User: What chemical problem does this site on the C-terminal domain of a bacterial RNA polymerase alpha subunit pose?

Target: MNSAKEHILSGSSFKTVISPGIRKALVEFWGSEKIVEQPEILADLGPDSISRINRIGRKSLQQIALALDSFGYIDSSHLWLLKRNNGKN

Starting binder: SEIARLQERLAEAVRRGDSALEEAVSVYVELADLAAEEGEERELERFLEELGEEARRRGGSETMQRFLSSAYRLIHEAIRAQ

Modelled complex:
Amino acid sequence: MNSAKEHILSGSSFKTVISPGIRKALVEFWGSEKIVEQPEILADLGPDSISRINRIGRKSLQQIALALDSFGYIDSSHLWLLKRNNGKN
Amino acid sequence: SEIARLQERLAEAVRRGDSALEEAVSVYVELADLAAEEGEERELERFLEELGEEARRRGGSETMQRFLSSAYRLIHEAIRAQ
């Protein structure tokens, strides 16, 4: 049935754009694959929470923001990143 | 140069479309870092602007076009913050 194909295409689009190391760090933090399968979770957590995750540094945060923006889960990677303590980056 | 090589690699990924989006994002982040280190941010900004304009003209994937706009905005704002 097409359910598995649709799920794979949906989940793997965002999930495949995130490097394996970043995926592993996010899954370890969250306790399940849902954090990369439902990118709304990342968008809602915000850059402050995500930046505190072990092995998630500035470059990783940029990759996450770009991926979220590219797939339309946030309006702007730049503005989303600014939510990090109302700051200049 | 390494910047030129990465720029060409990014352009190739963009031409391939969505299947190469992970590579495009990865290459951009490396490019942005190297450009900042070497003082080449304005060159990268212009390069991204041109890539984005070309992608829009071709009617390429919406996801890739959003990526390029996002990448342009990130480098543009990094320059302004200096």

Model: A binder must cover nonpolar side chains, including the target's V17, L66 and F71, while accommodating its charged R58, K59 and D69. This minibinder uses helices 2 and 4. All structures and binding changes here are computed, with no measurement to confirm them.

User: With the starting binder as parent, what about L21N, V25G and E77A? L21 touches the target's V17 and F71, V25 its V17, Q63 and L66, and E77 its H78.

Model: Predicted binding is much weaker, with no reliable placement. Asparagine and glycine probably leave the nonpolar patch poorly covered.

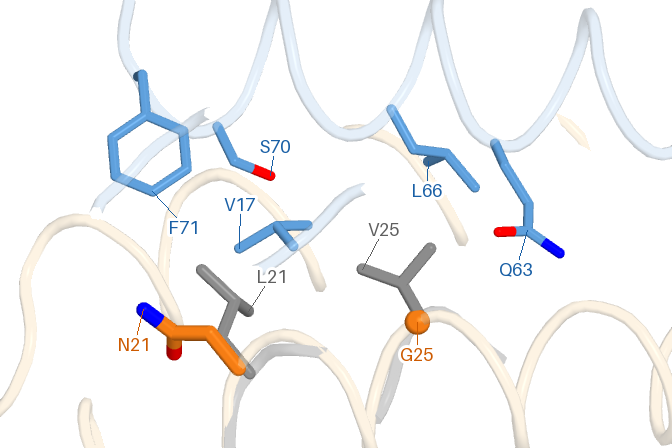
L21N and V25G overlaid on the parent's pose near target V17, L66 and F71, with old side chains gray, new ones orange and target residues blue. Each close-up shows one of several predicted models, with close polar atoms joined by dashes; the description keeps to bonds found in a majority of the models.

User: And E22D, E77R and A81I? E22 rests on target T16 and V17, E77 on H78, and A81 has no steady partner.

Model: This mutant is predicted to diminish binding sharply. Its docking is uncertain, and the old contacts don't reveal why.

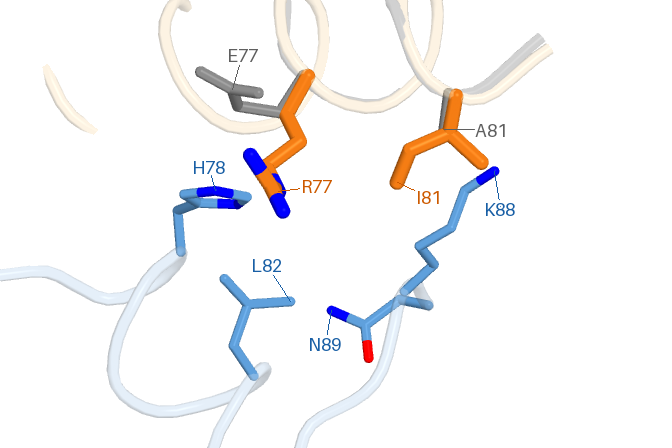
E77R and A81I overlaid on the parent's pose near target H78 and L82.

User: What of D33N, S70N and E77K? D33 pairs with target R58 and K59, binder S70 hydrogen-bonds to target D69 and S77, and E77 meets H78.

Model: Predicted binding is far weaker, with no settled pose. Neutralizing D33 forfeits its salt bridges, one plausible cause.

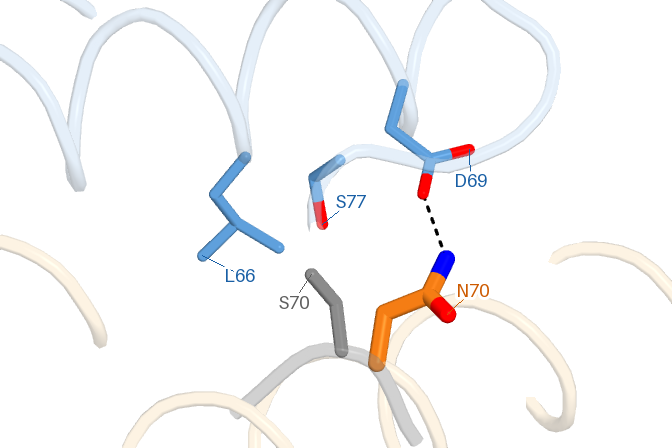
S70N beside target L66, D69 and S77.

User: A71L and E77S? Binder A71 grazes target L66, while E77 lies against H78.

Model: The pair is predicted to diminish binding greatly, leaving the interface unresolved. Leucine may crowd the helix, or serine may cover target H78 poorly.

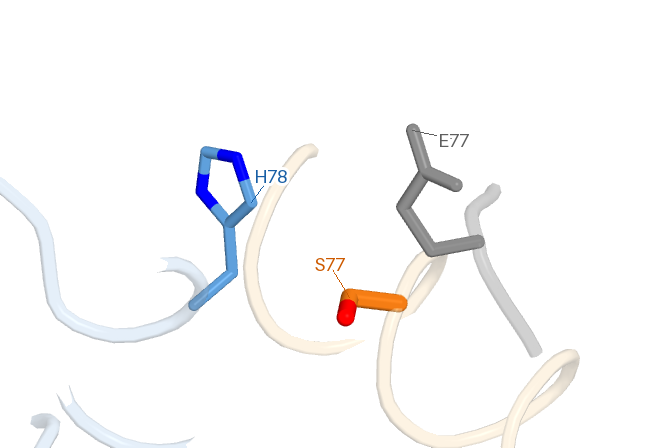
E77S beside target H78.

User: How about V25A and L74I? V25 contacts target V17, Q63 and L66, and L74 contacts L66 and H78.

Model: Predicted binding is much weaker, and no dependable complex forms. Both residues border target L66, so shrinking one and rebranching the other could loosen that packing.

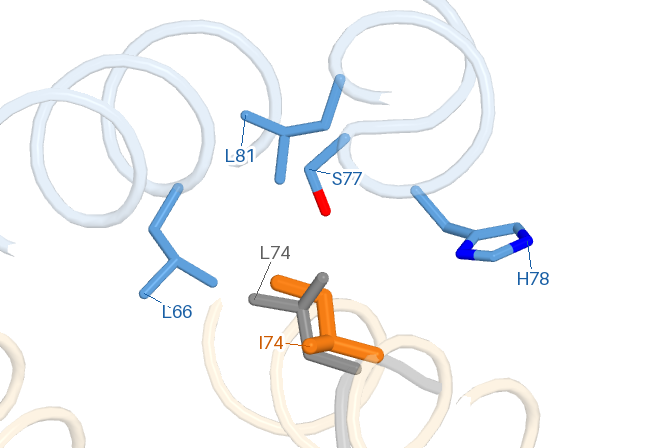
L74I near target L66, H78 and L81.

User: Y28F, D33E and E77R? Y28 leans on target L66, D33 pairs with R58 and K59, and E77 touches H78.

Model: These are predicted to diminish binding severely, with no trustworthy pose. The first two are conservative, so suspicion falls on the charge reversal, though nothing isolates it.

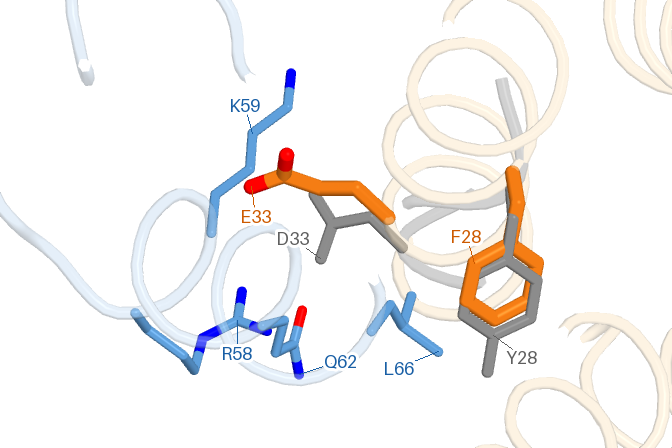
D33E and Y28F near target R58, K59 and L66.

User: What about S26Y, R66F and E77D? S26 brushes target Q63 and E77 meets H78. Binder R66 forms a salt bridge with target D69 and hydrogen-bonds to the backbone of D69 and I74.

Model: Predicted binding is far weaker, and placement is unclear. Phenylalanine cannot supply arginine's charge or hydrogen bonds, which likely contributes.

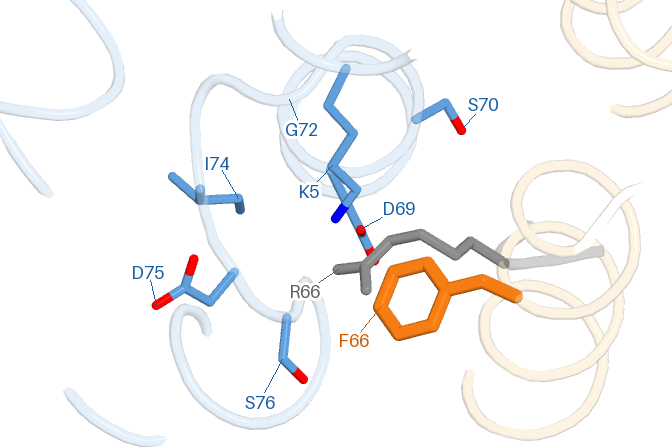
R66F near target D69, S70 and I74.

User: V29D, R66Q and F67I? V29 lies on target K59 and Q63, R66 engages D69 and I74, and F67 covers L66.

Model: Together they are predicted to diminish binding heavily, without a credible pose. Glutamine cannot form the salt bridge, and the other mutations remove nonpolar surface.

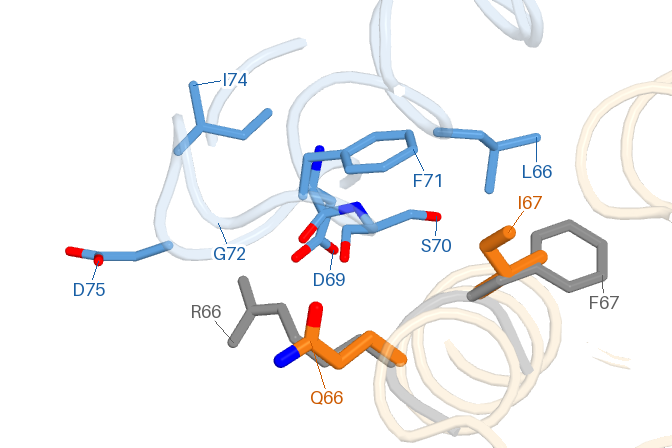
R66Q and F67I overlaid on the parent's pose near target L66, D69 and I74.

User: S26A, V29K and L74E? S26 skims target Q63, V29 meets K59 and Q63, and L74 meets L66 and H78.

Model: Predicted binding is much weaker, with no firm docking. Lysine may repel target K59, and burying glutamate against L66 would be costly.

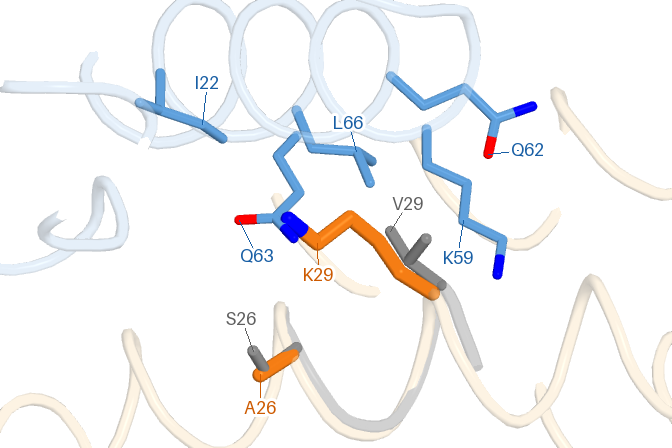
V29K and S26A overlaid on the parent's pose near target K59, Q62 and Q63.

User: L21A, E22D and F67Y? L21 touches target V17 and F71, E22 touches T16 and V17, and F67 touches L66.

Model: This combination is predicted to diminish binding steeply and yields no convincing interface. Shorter side chains may uncover target V17, while tyrosine brings a hydroxyl to a greasy contact.

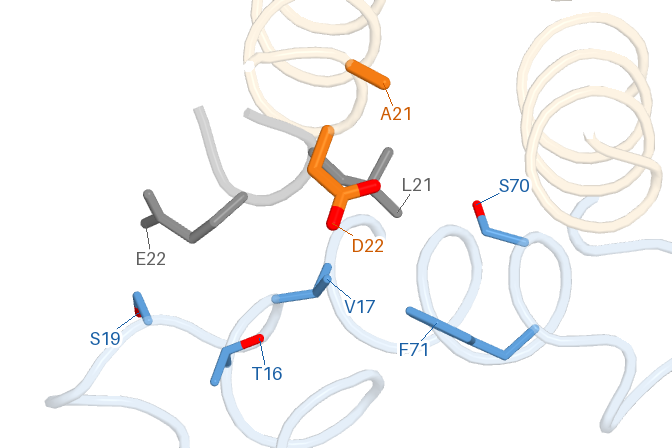
E22D and L21A overlaid on the parent's pose near target T16, V17 and F71.

User: L21K, V29F and A71Q? L21 sits on target V17 and F71, V29 on K59 and Q63, and A71 just reaches L66.

Model: Predicted binding is far weaker, and the pose is indeterminate. Lysine is a poor match for the nonpolar patch, and the other replacements may be too bulky.

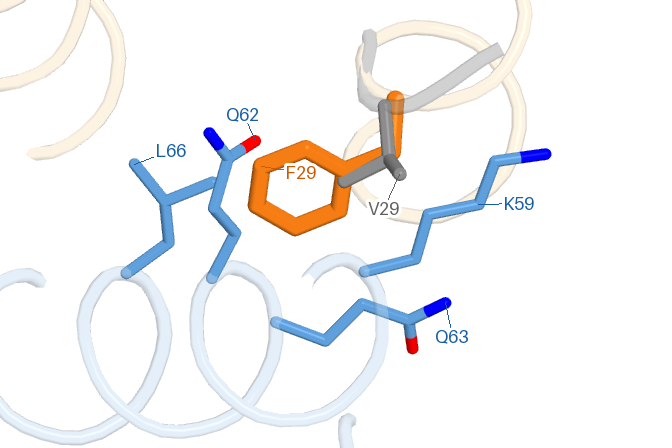
V29F overlaid on the parent's pose near target K59, Q63 and L66.

User: E22R, E77D and A81L? E22 contacts target T16 and V17, E77 contacts H78, and A81 lacks a stable contact.

Model: Predicted binding is about the same, so the parent stays. R22 hydrogen-bonds to the target's T16 backbone and still touches V17. D77 hydrogen-bonds to target H78, which L81 grazes. Since E77D is tolerated here, its earlier companions S26Y and R66F look likelier to explain that mutant's loss.

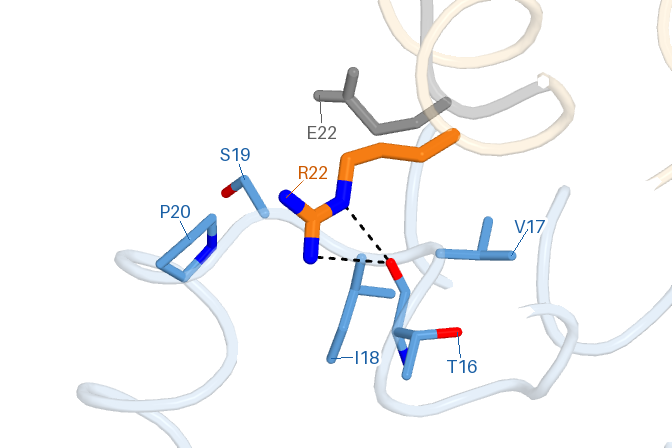
E22R beside target T16, V17 and S19.

User: V25M and E30D? V25 lies against target V17, Q63 and L66, and E30 has no consistent partner.

Model: Predicted binding is stronger, and this becomes the parent. M25 keeps target V17 and L66 and trades Q63 for A67, while D30 forms a salt bridge with K59. Binder E22 gains target S19, though L21 loses F71. Fuller nonpolar packing, the new charge pair or both could be responsible.

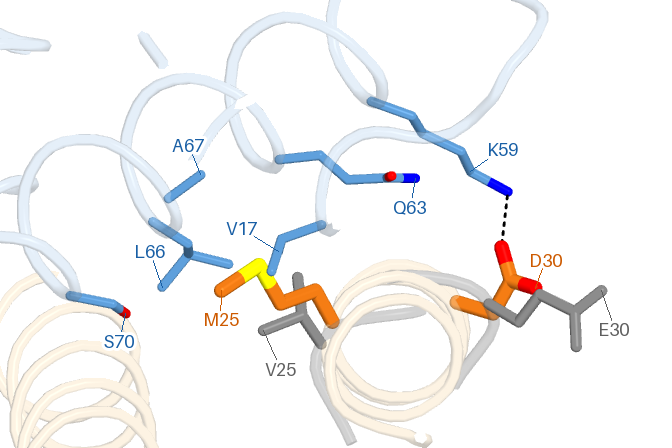
V25M and E30D near target V17, K59, L66 and A67.

User: L21F, M25I and T63P? L21 now touches only target V17, M25 touches V17, L66 and A67, and T63 touches S70 and F71.

Model: They are predicted to boost binding, and all are carried into the new parent. F21 spans target V17 and F71, and I25 regains Q63 while keeping methionine's partners. P63 meets target H7 and F71, and E22 adds I18. Better coverage of the nonpolar patch is a likely reason, though no mutation earns sole credit.

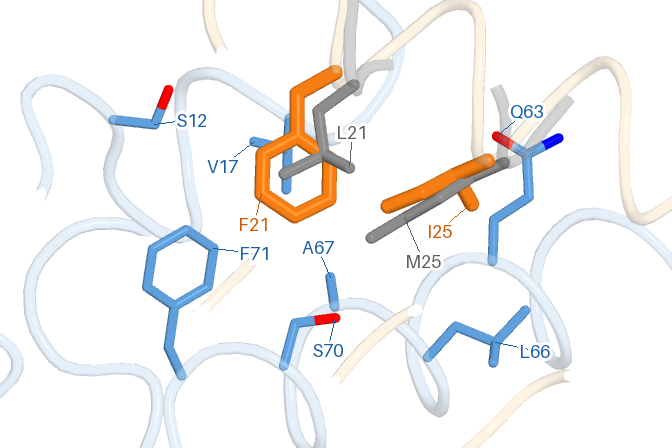
M25I and L21F near target V17, Q63, A67 and F71.

User: F21Y and D33F? F21 covers target V17 and F71, and D33 pairs with R58 and K59.

Model: Predicted binding is much weaker than the parent's, with no secure pose. Losing the salt bridges probably hurts, and tyrosine's hydroxyl may suit the patch poorly.

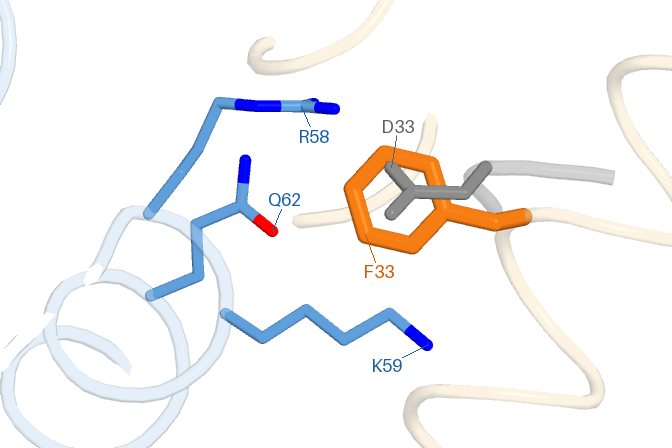
D33F near target R58, K59 and Q62.

User: V29A, E62D and A71P? V29 contacts target K59 and Q63, while E62 brushes H7 and A71 brushes L66.

Model: The mutant is predicted to diminish binding drastically and cannot be placed reliably. Proline midway along helix 4 could kink it, and alanine offers less packing surface.

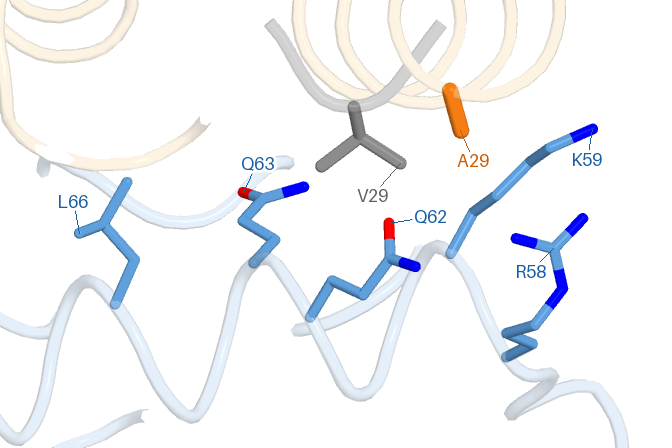
V29A near target K59, Q62 and Q63.

User: F21S, Y28L and E77Y? F21 rests on target V17 and F71, Y28 on L66, and E77 on H78.

Model: Predicted binding is far weaker, with docking left uncertain. Removing the rings at binder positions 21 and 28 probably exposes nonpolar target surface.

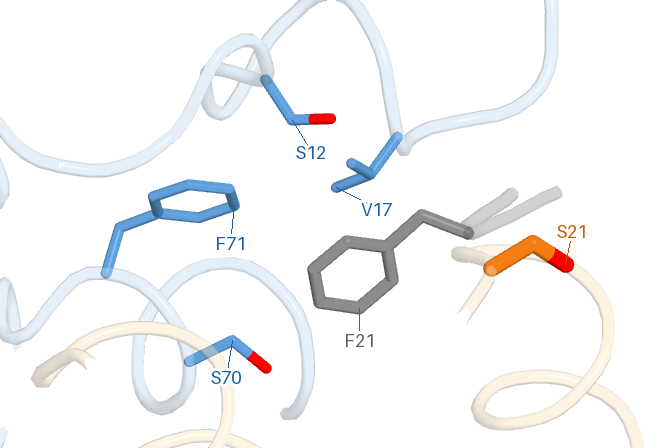
F21S overlaid on the parent's pose near target V17 and F71.

User: D33K, R66M and E77A? D33 pairs with target R58 and K59, R66 engages D69 and I74, and E77 meets H78.

Model: These are predicted to diminish binding markedly, with no clear pose. Lysine would face like charges, and methionine cannot replace arginine's polar bonds.

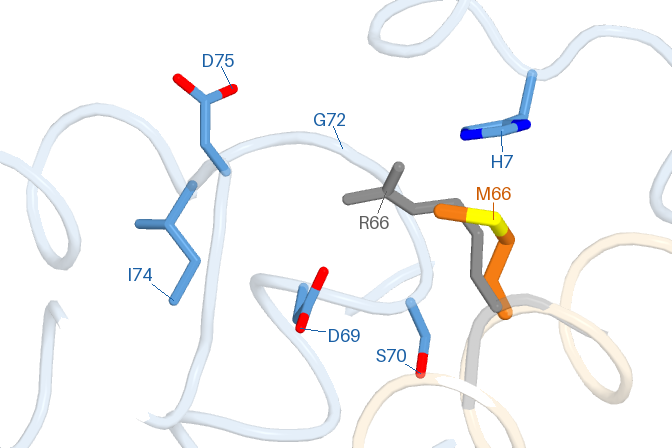
R66M overlaid on the parent's pose near target D69, S70 and I74.

User: Which design is best overall, and what does this target want?

Model: The best carries L21F, V25I, E30D and T63P. Its predicted binding is stronger than the starting binder's, and its interface is modelled confidently.

Final binder: SEIARLQERLAEAVRRGDSAFEEAISVYVDLADLAAEEGEERELERFLEELGEEARRRGGSEPMQRFLSSAYRLIHEAIRAQ

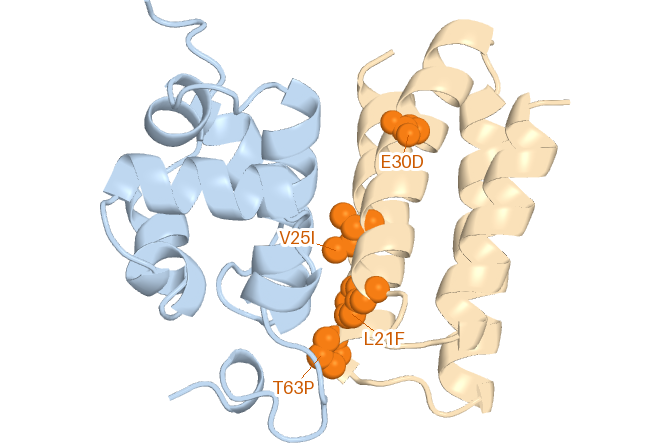
The final complex, with the target pale blue, the binder pale orange and side chains that differ from the start as orange spheres.

The predictions favor a nonpolar center, with binder F21 over target V17 and F71, I25 reaching L66 and A67, and P63 beside F71. Binder Y28, F67 and L74 surround target L66, and V29 rests on K59 and Q63.

Around that center, they favor aspartates at binder positions 30 and 33 facing the target's basic pair, R58 and K59. They also favor arginine at 66 and serine at 70 for target D69, and an acid at 77 beside H78. Position 22 accepts glutamate or arginine.

They disfavor small or polar residues at binder positions 21 and 25, charges in the nonpolar center, mid-helix proline, and replacing D33 or R66. Because every mutant combines mutations, these preferences remain inferences.